The target was the bacterial small ribosomal subunit protein bS20.

Target sequence: MATHKSAEKRARQTIVRNQRNRQVMSTMKTAIRKLRDAIESKQLDKLDELFRETQSVIAVTRRKGVIHANNMARRISRLSAQVKKAKGVAK

Starting nanobody, numbered sequentially rather than by an antibody scheme: QVQLVESGGGLVQPGRSLRLSCAASGYTIENSLNAWYRQAPGKQRELVASIHGKLIIEYADSVKGRFTISRDNGKNTVYLQMNSLKPEDTAVYYCNVGDGEYWGQGTQVTVSS

The two are predicted to dock like this:
Amino acid sequence: MATHKSAEKRARQTIVRNQRNRQVMSTMKTAIRKLRDAIESKQLDKLDELFRETQSVIAVTRRKGVIHANNMARRISRLSAQVKKAKGVAK
Amino acid sequence: QVQLVESGGGLVQPGRSLRLSCAASGYTIENSLNAWYRQAPGKQRELVASIHGKLIIEYADSVKGRFTISRDNGKNTVYLQMNSLKPEDTAVYYCNVGDGEYWGQGTQVTVSS
């Protein structure tokens, strides 16, 4: 049975977790946008490194429980196809 | 036990520069999201800059072009270079590492004539 102090502690932890989740999600969205912008503007010189770092941020987002593993796999698959197309190796 | 030691704050005149440092121990920051936040009196804490890897970097609009976040993985340290400081930049600056998990104690930056 939770005490009054325990309920207050859980409320504070929820606020901290929600802020962390928003931060991690925002960084993932920024990473994906940066990668797509680099593709669109033909900035191919750092594309592979940017893709690797974007995958890393998506993995962090999944590891923190903000997105599901299926969501992570879908996002990475779609981005990989876009990167291959931009480099002229797909199709 | 994770410890973050922030340094580099102080009182400076408008237009001057400061470099904040946040040295981490007990946690390897290389593969995590690291950030600087700030909080002015009576305001909510706001993101200033964040970094993941070498290329995934964000800045608040109010600091873009003036502040640069960077990281030295060998020293396990994240930096914030603050150029062209304005009175509006006056705040306590907090280091945040480990994908949002760990916070430093804060360092005061005051920009005043």

All structures here were computed, and the effect of each swap was judged from the predicted interface rather than measured.

The first variant combined I56→S in the binder's CDR2 with N96→R in CDR3. I56 had rested against target A31 and V57, while N96 had no steady partner. The pair ranked far lower than the starting design, which remained the parent sequence. No reliable pose emerged. Serine may have been too small and polar for the hydrophobic patch, although the arginine could also have been responsible.

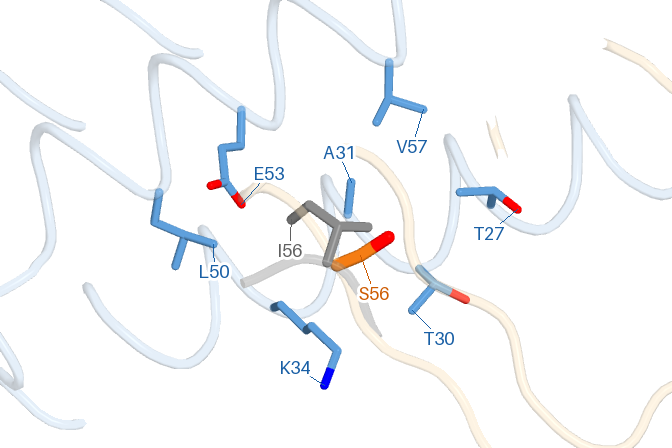
I56→S, laid onto the parent's pose near target A31 and V57, with the old side chain gray, the new one orange and target residues blue. Dashes in these pictures mark polar contacts in a single prediction; the text goes by what most predictions agree on, which may be fewer bonds.

L55→A and I56→L altered neighboring binder residues, of which L55 had lain against target E49, L50 and E53, and I56 against A31 and V57. A large predicted loss followed, and the binder could not be placed with confidence. Shortening one side chain and moving the branch of the other may have spoiled their joint fit.

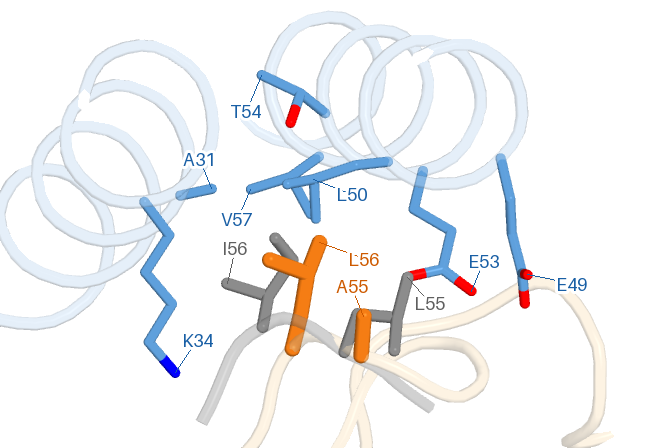
L55→A and I56→L beside target A31, L50, E53 and V57.

The swap L55→Y put an aromatic ring in place of the same leucine, whose backbone also hydrogen-bonded to target E53. The ranking was essentially unchanged, and leucine was kept. Tyrosine preserved the existing contacts and reached target K46, suggesting room for a larger residue but little reward for it.

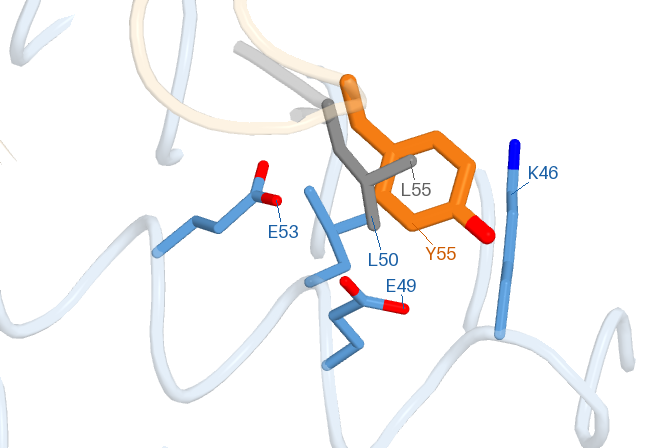
L55→Y among target K46, E49, L50 and E53.

In CDR3, D99→R reversed the charge of a binder residue that had touched target V60 and K64. This variant ranked far lower. Arginine still met K64 and gained a backbone hydrogen bond with it, but left V60 and came close to target R63. Repulsion on this basic stretch of helix was the likely cost.

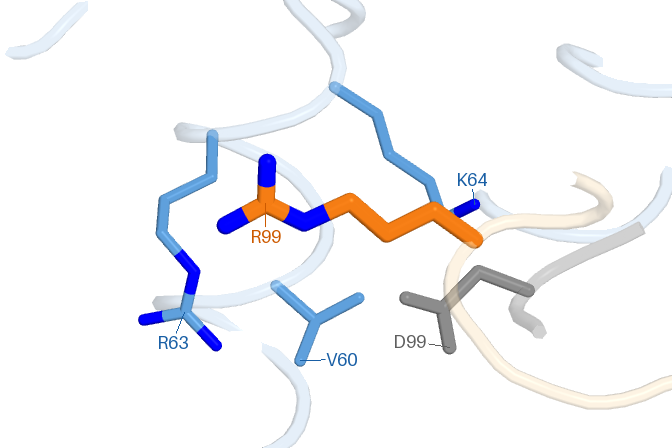
D99→R near target V60, R63 and K64.

K54→R was paired with I57→P. Binder K54 had made a backbone hydrogen bond to target E53, and I57 had only grazed target T30 and K34. The predicted loss was large, with no dependable pose. Proline restricts the backbone and lacks an amide hydrogen, so it may have distorted CDR2, but its effect was not separated from the arginine's.

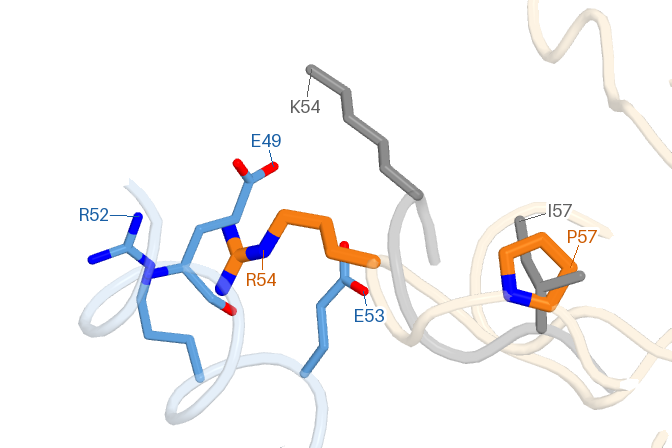
The K54→R and I57→P variant laid onto the parent's pose, near target E49, R52 and E53.

H52→F replaced a CDR2 histidine that had hydrogen-bonded to target S56 and leaned on S56 and V57. The variant ranked higher and became the parent sequence. Phenylalanine gave up the hydrogen bond, kept both packing contacts and extended to target V60. A nonpolar ring probably suited the two valines, about a helical turn apart, well enough to outweigh the lost bond.

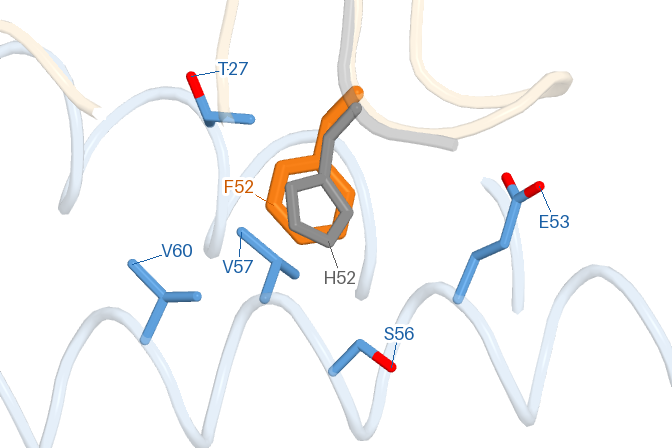
H52→F beside target S56, V57 and V60.

On this new parent, L55→Y was combined with E58→K. Binder L55 had touched target K46, E49, L50 and E53, and E58 had hydrogen-bonded to target T30. The variant ranked about level, and neither swap was kept. Tyrosine retained the leucine's contacts, the new lysine bonded to target S26 instead of T30, and binder K54 lost a salt bridge with target E49. Hydroxyl groups both donate and accept hydrogen bonds, which may explain the tolerance of either charge at position 58.

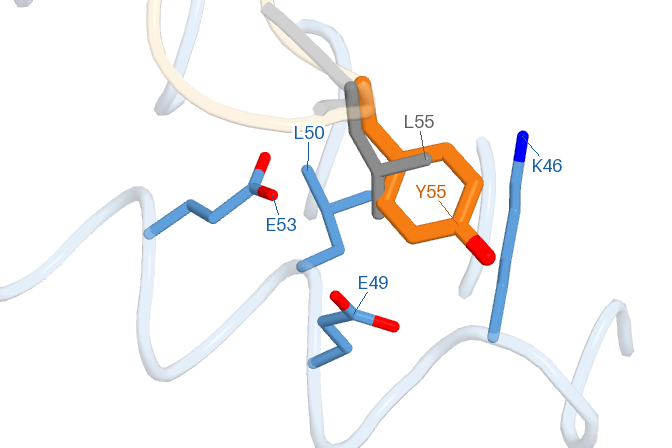
L55→Y with target K46, E49, L50 and E53.

F52→G removed the binder's ring from its place against target S56, V57 and V60. The result was a large predicted loss. The pose became uncertain, plausibly because glycine left the valines uncovered and made the loop more flexible.

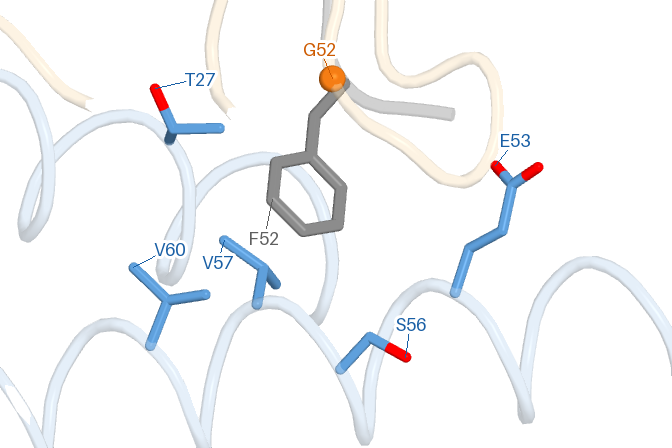
F52→G laid onto the parent's pose, near target S56, V57 and V60.

F52→P offered those same three target residues a proline instead. It too ranked far lower and gave no trustworthy pose. Although nonpolar, proline's ring closes onto its own backbone, so it probably lacked the necessary reach and may have bent the loop.

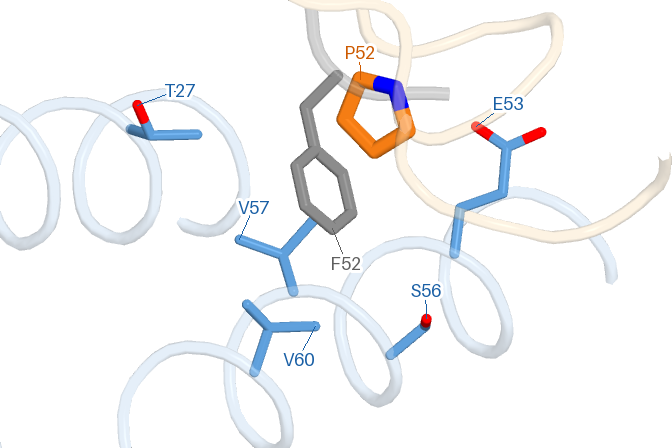
F52→P by target S56, V57 and V60.

Another variant joined F52→Y, at the valine patch, with E101→D, where the binder's glutamate had formed salt bridges with target R20 and K64. There was no clear predicted gain or loss, and the parent sequence stood. Tyrosine kept the ring's packing and added a hydrogen bond to target S56, while aspartate held both bridges. Each swap apparently conserved the chemistry that mattered.

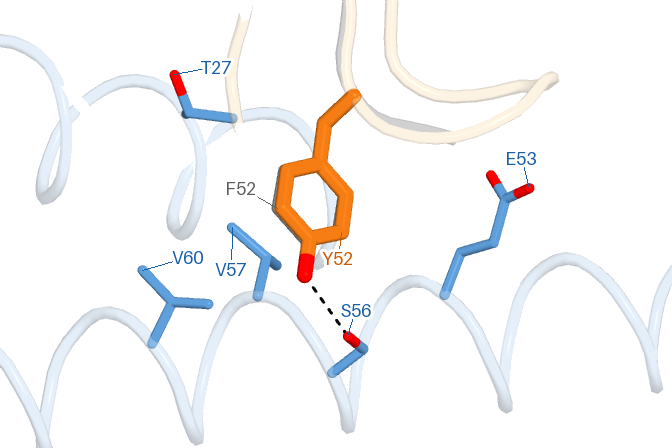
F52→Y alongside target S56, V57 and V60.

G98→D added an acid to CDR3, where glycine had just brushed target K64. The variant ranked far below its parent. The aspartate itself scarcely met K64, but its neighbors changed partners: binder D99 left target V60 for V24 and formed a salt bridge with K64, while binder E101 lost its own bridge to that lysine. Glycine may have allowed a loop shape that positioned the existing acids well.

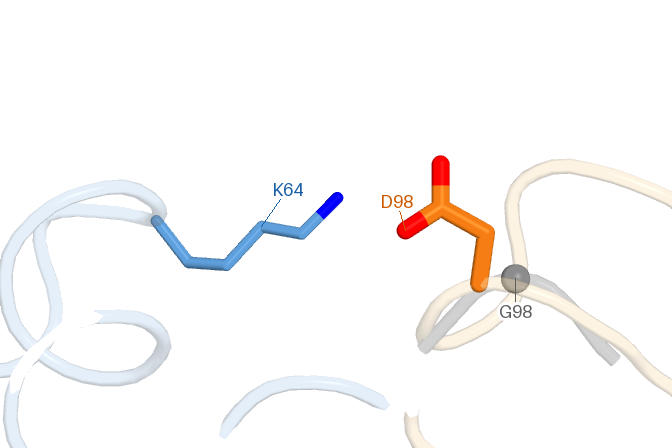
G98→D near target K64.

F52→W enlarged the ring facing target S56, V57 and V60, and G98→S replaced the glycine near target K64. Together they brought a predicted loss. Tryptophan kept all three contacts and serine found no steady partner, but binder D99 lost target V60 and E101 lost both salt bridges. This echoed the previous disturbance of CDR3, though the bulkier ring could have contributed.

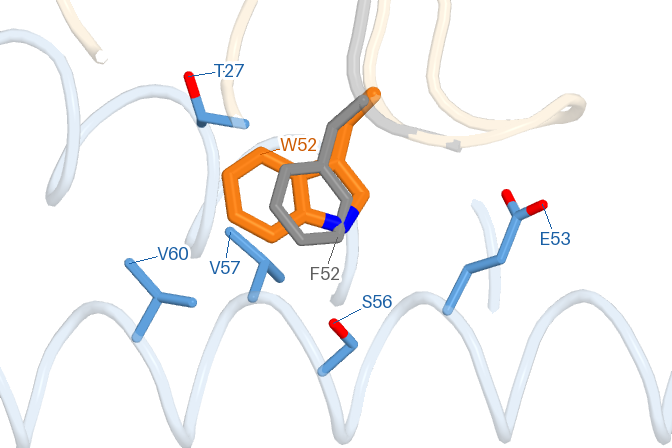
F52→W facing target S56, V57 and V60.

With E58→Y, an aromatic residue replaced the binder glutamate that had touched and hydrogen-bonded to target T30. The design ranked lower. Tyrosine made no lasting contact, perhaps because its rigid ring could not bring a polar group to the helix as a flexible chain could.

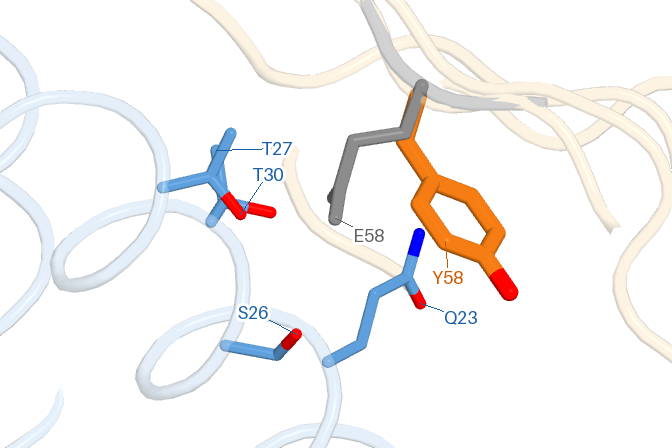
E58→Y near target S26, T27 and T30.

L55→G deleted the binder side chain lying along target K46, E49, L50 and E53. The predicted loss was large. The nanobody adopted a different pose, with the glycine making no steady contact. Since tyrosine had been tolerated here, a substantial side chain seemed necessary to anchor the loop.

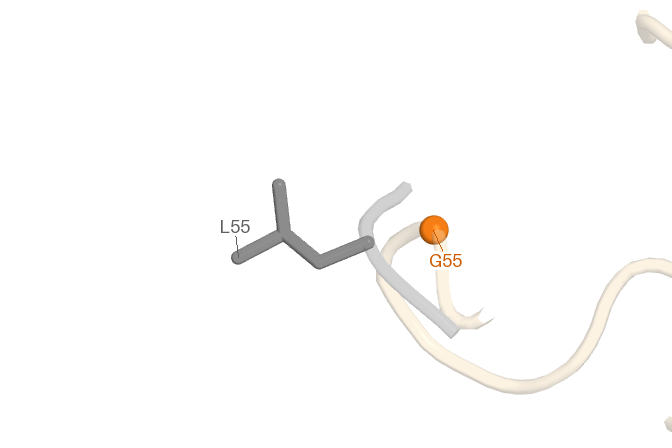
L55→G, with the old binder laid onto the new pose and no target residue near enough to draw.

F52→N set a small amide where the binder's ring had covered target S56, V57 and V60. This ranked far lower, and no convincing placement was found. Asparagine can form hydrogen bonds as the original histidine did, but presumably offered the valines too little surface.

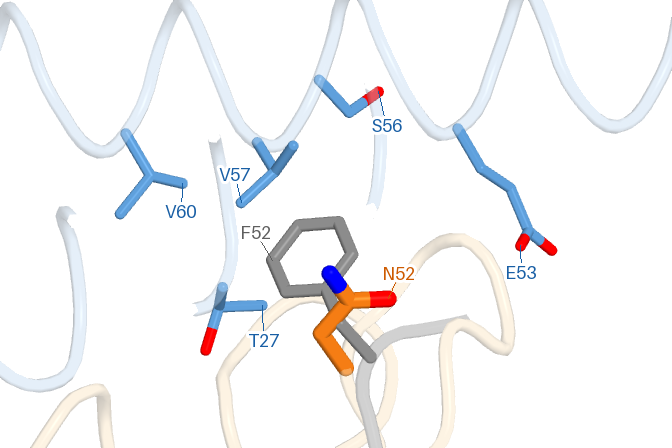
F52→N laid onto the parent's pose, by target S56, V57 and V60.

I56→D introduced a charge where, in this parent, isoleucine had contacted target A31 and E53. A large predicted loss resulted. The pose changed, and the aspartate had no stable partner. A carboxylate was probably costly to bury against alanine, particularly beside the target's own glutamate.

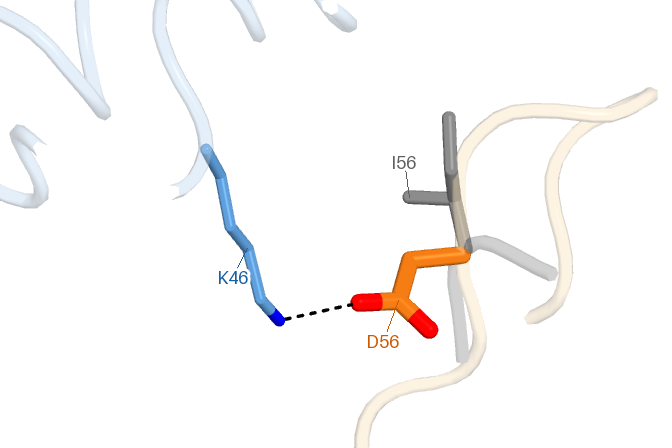
I56→D, with the old binder laid onto the new pose and target K46 drawn.

L33→I in CDR1 came with E101→D in CDR3. The leucine had touched target Q23, V24 and T27, and the glutamate had bridged target R20 and K64. The pair gave a predicted gain and was carried into the parent sequence. Isoleucine contacted V24 and T27, aspartate kept both bridges, and binder F52 now also reached target E53. The level result for E101→D alongside F52→Y hinted that isoleucine improved the fit, but neither swap was tested alone.

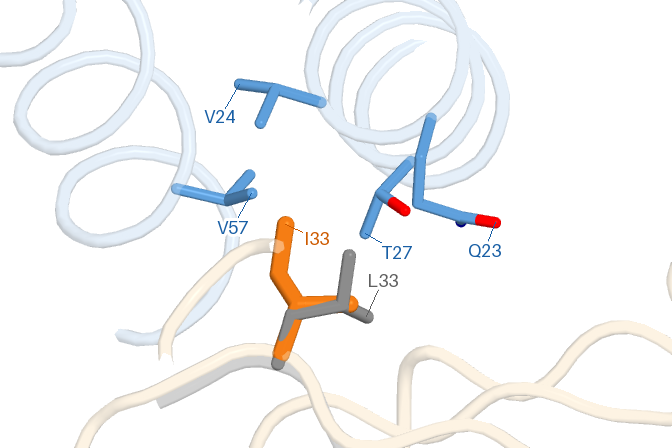
L33→I beside target Q23, V24 and T27.

S50→H and F52→Q changed a binder serine that had skimmed target Q23 and T27, and the ring resting on target E53, S56, V57 and V60. The variant ranked far lower. Histidine met target S26 and hydrogen-bonded to T27 and T30, and binder I57 and E58 gained polar links to target K34 and R33, respectively. However, glutamine made only glancing contact, and E58 lost its bonds to S26 and T27. The new polar contacts apparently could not repay those losses.

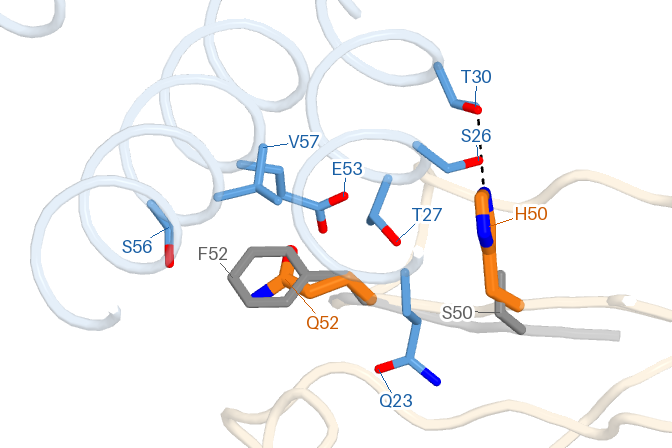
S50→H and F52→Q among target S26, T27, T30, S56 and V57.

F52→Y, at that same ring, was combined with E58→R, where the binder's glutamate had hydrogen-bonded to target S26, T27 and T30. The ranking hardly moved, so the parent sequence was retained. Tyrosine bonded to target S56 and still covered the valines. Arginine lay against S26 and T30 without the hydrogen bonds, while binder N96 and the G100 backbone gained bonds to target Q23, possibly in compensation.

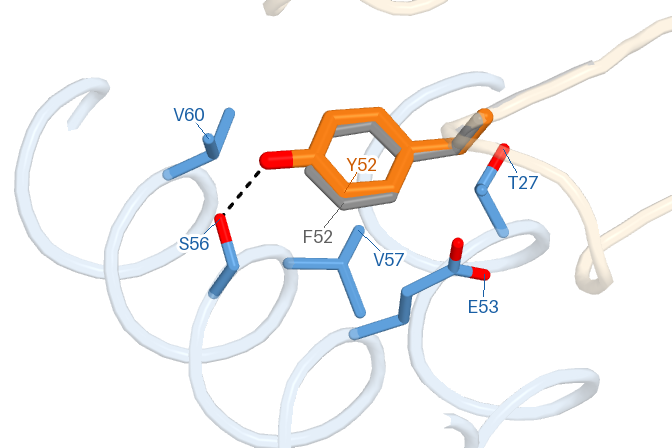
F52→Y with target E53, S56, V57 and V60.

The best design overall carried L33→I, H52→F and E101→D. It ranked far higher than the starting nanobody, and its interface was predicted with confidence.

Final sequence: QVQLVESGGGLVQPGRSLRLSCAASGYTIENSINAWYRQAPGKQRELVASIFGKLIIEYADSVKGRFTISRDNGKNTVYLQMNSLKPEDTAVYYCNVGDGDYWGQGTQVTVSS

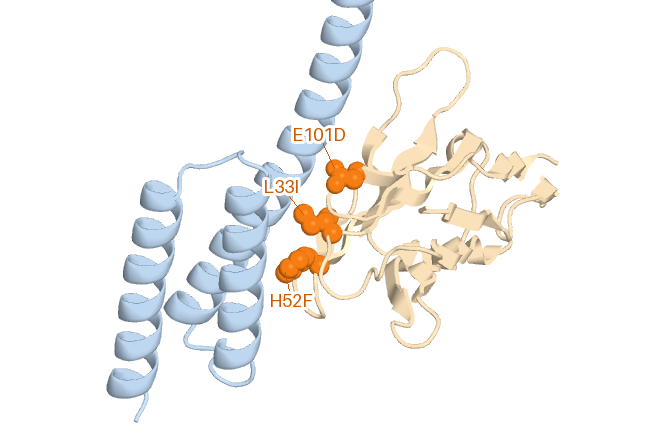
The final complex, with the target pale blue, the binder pale orange and the side chains changed by L33→I, H52→F and E101→D as orange spheres.

The predictions favored a hydrophobic CDR2 set against the target's helices. Binder position 52 did best with phenylalanine or tyrosine over target V57 and V60. Position 55 called for a sizeable residue, leucine or tyrosine, along target L50 and E53, and every variant that replaced I56, beside target A31, ranked far lower. In CDR1, the best design placed isoleucine 33 against target V24 and T27.

Around this core, the predictions favored acids at binder positions 99 and 101, facing target R20, R63 and K64, with glycine retained at 98. Position 58 accepted long, flexible residues of either charge near target S26 and T30, but fared worse with tyrosine. The swaps to avoid were glycine, proline or an amide at 52, glycine at 55, aspartate at 56 or 98, and arginine at 99. Added hydrogen bonds did not rescue a design that gave up the ring at 52.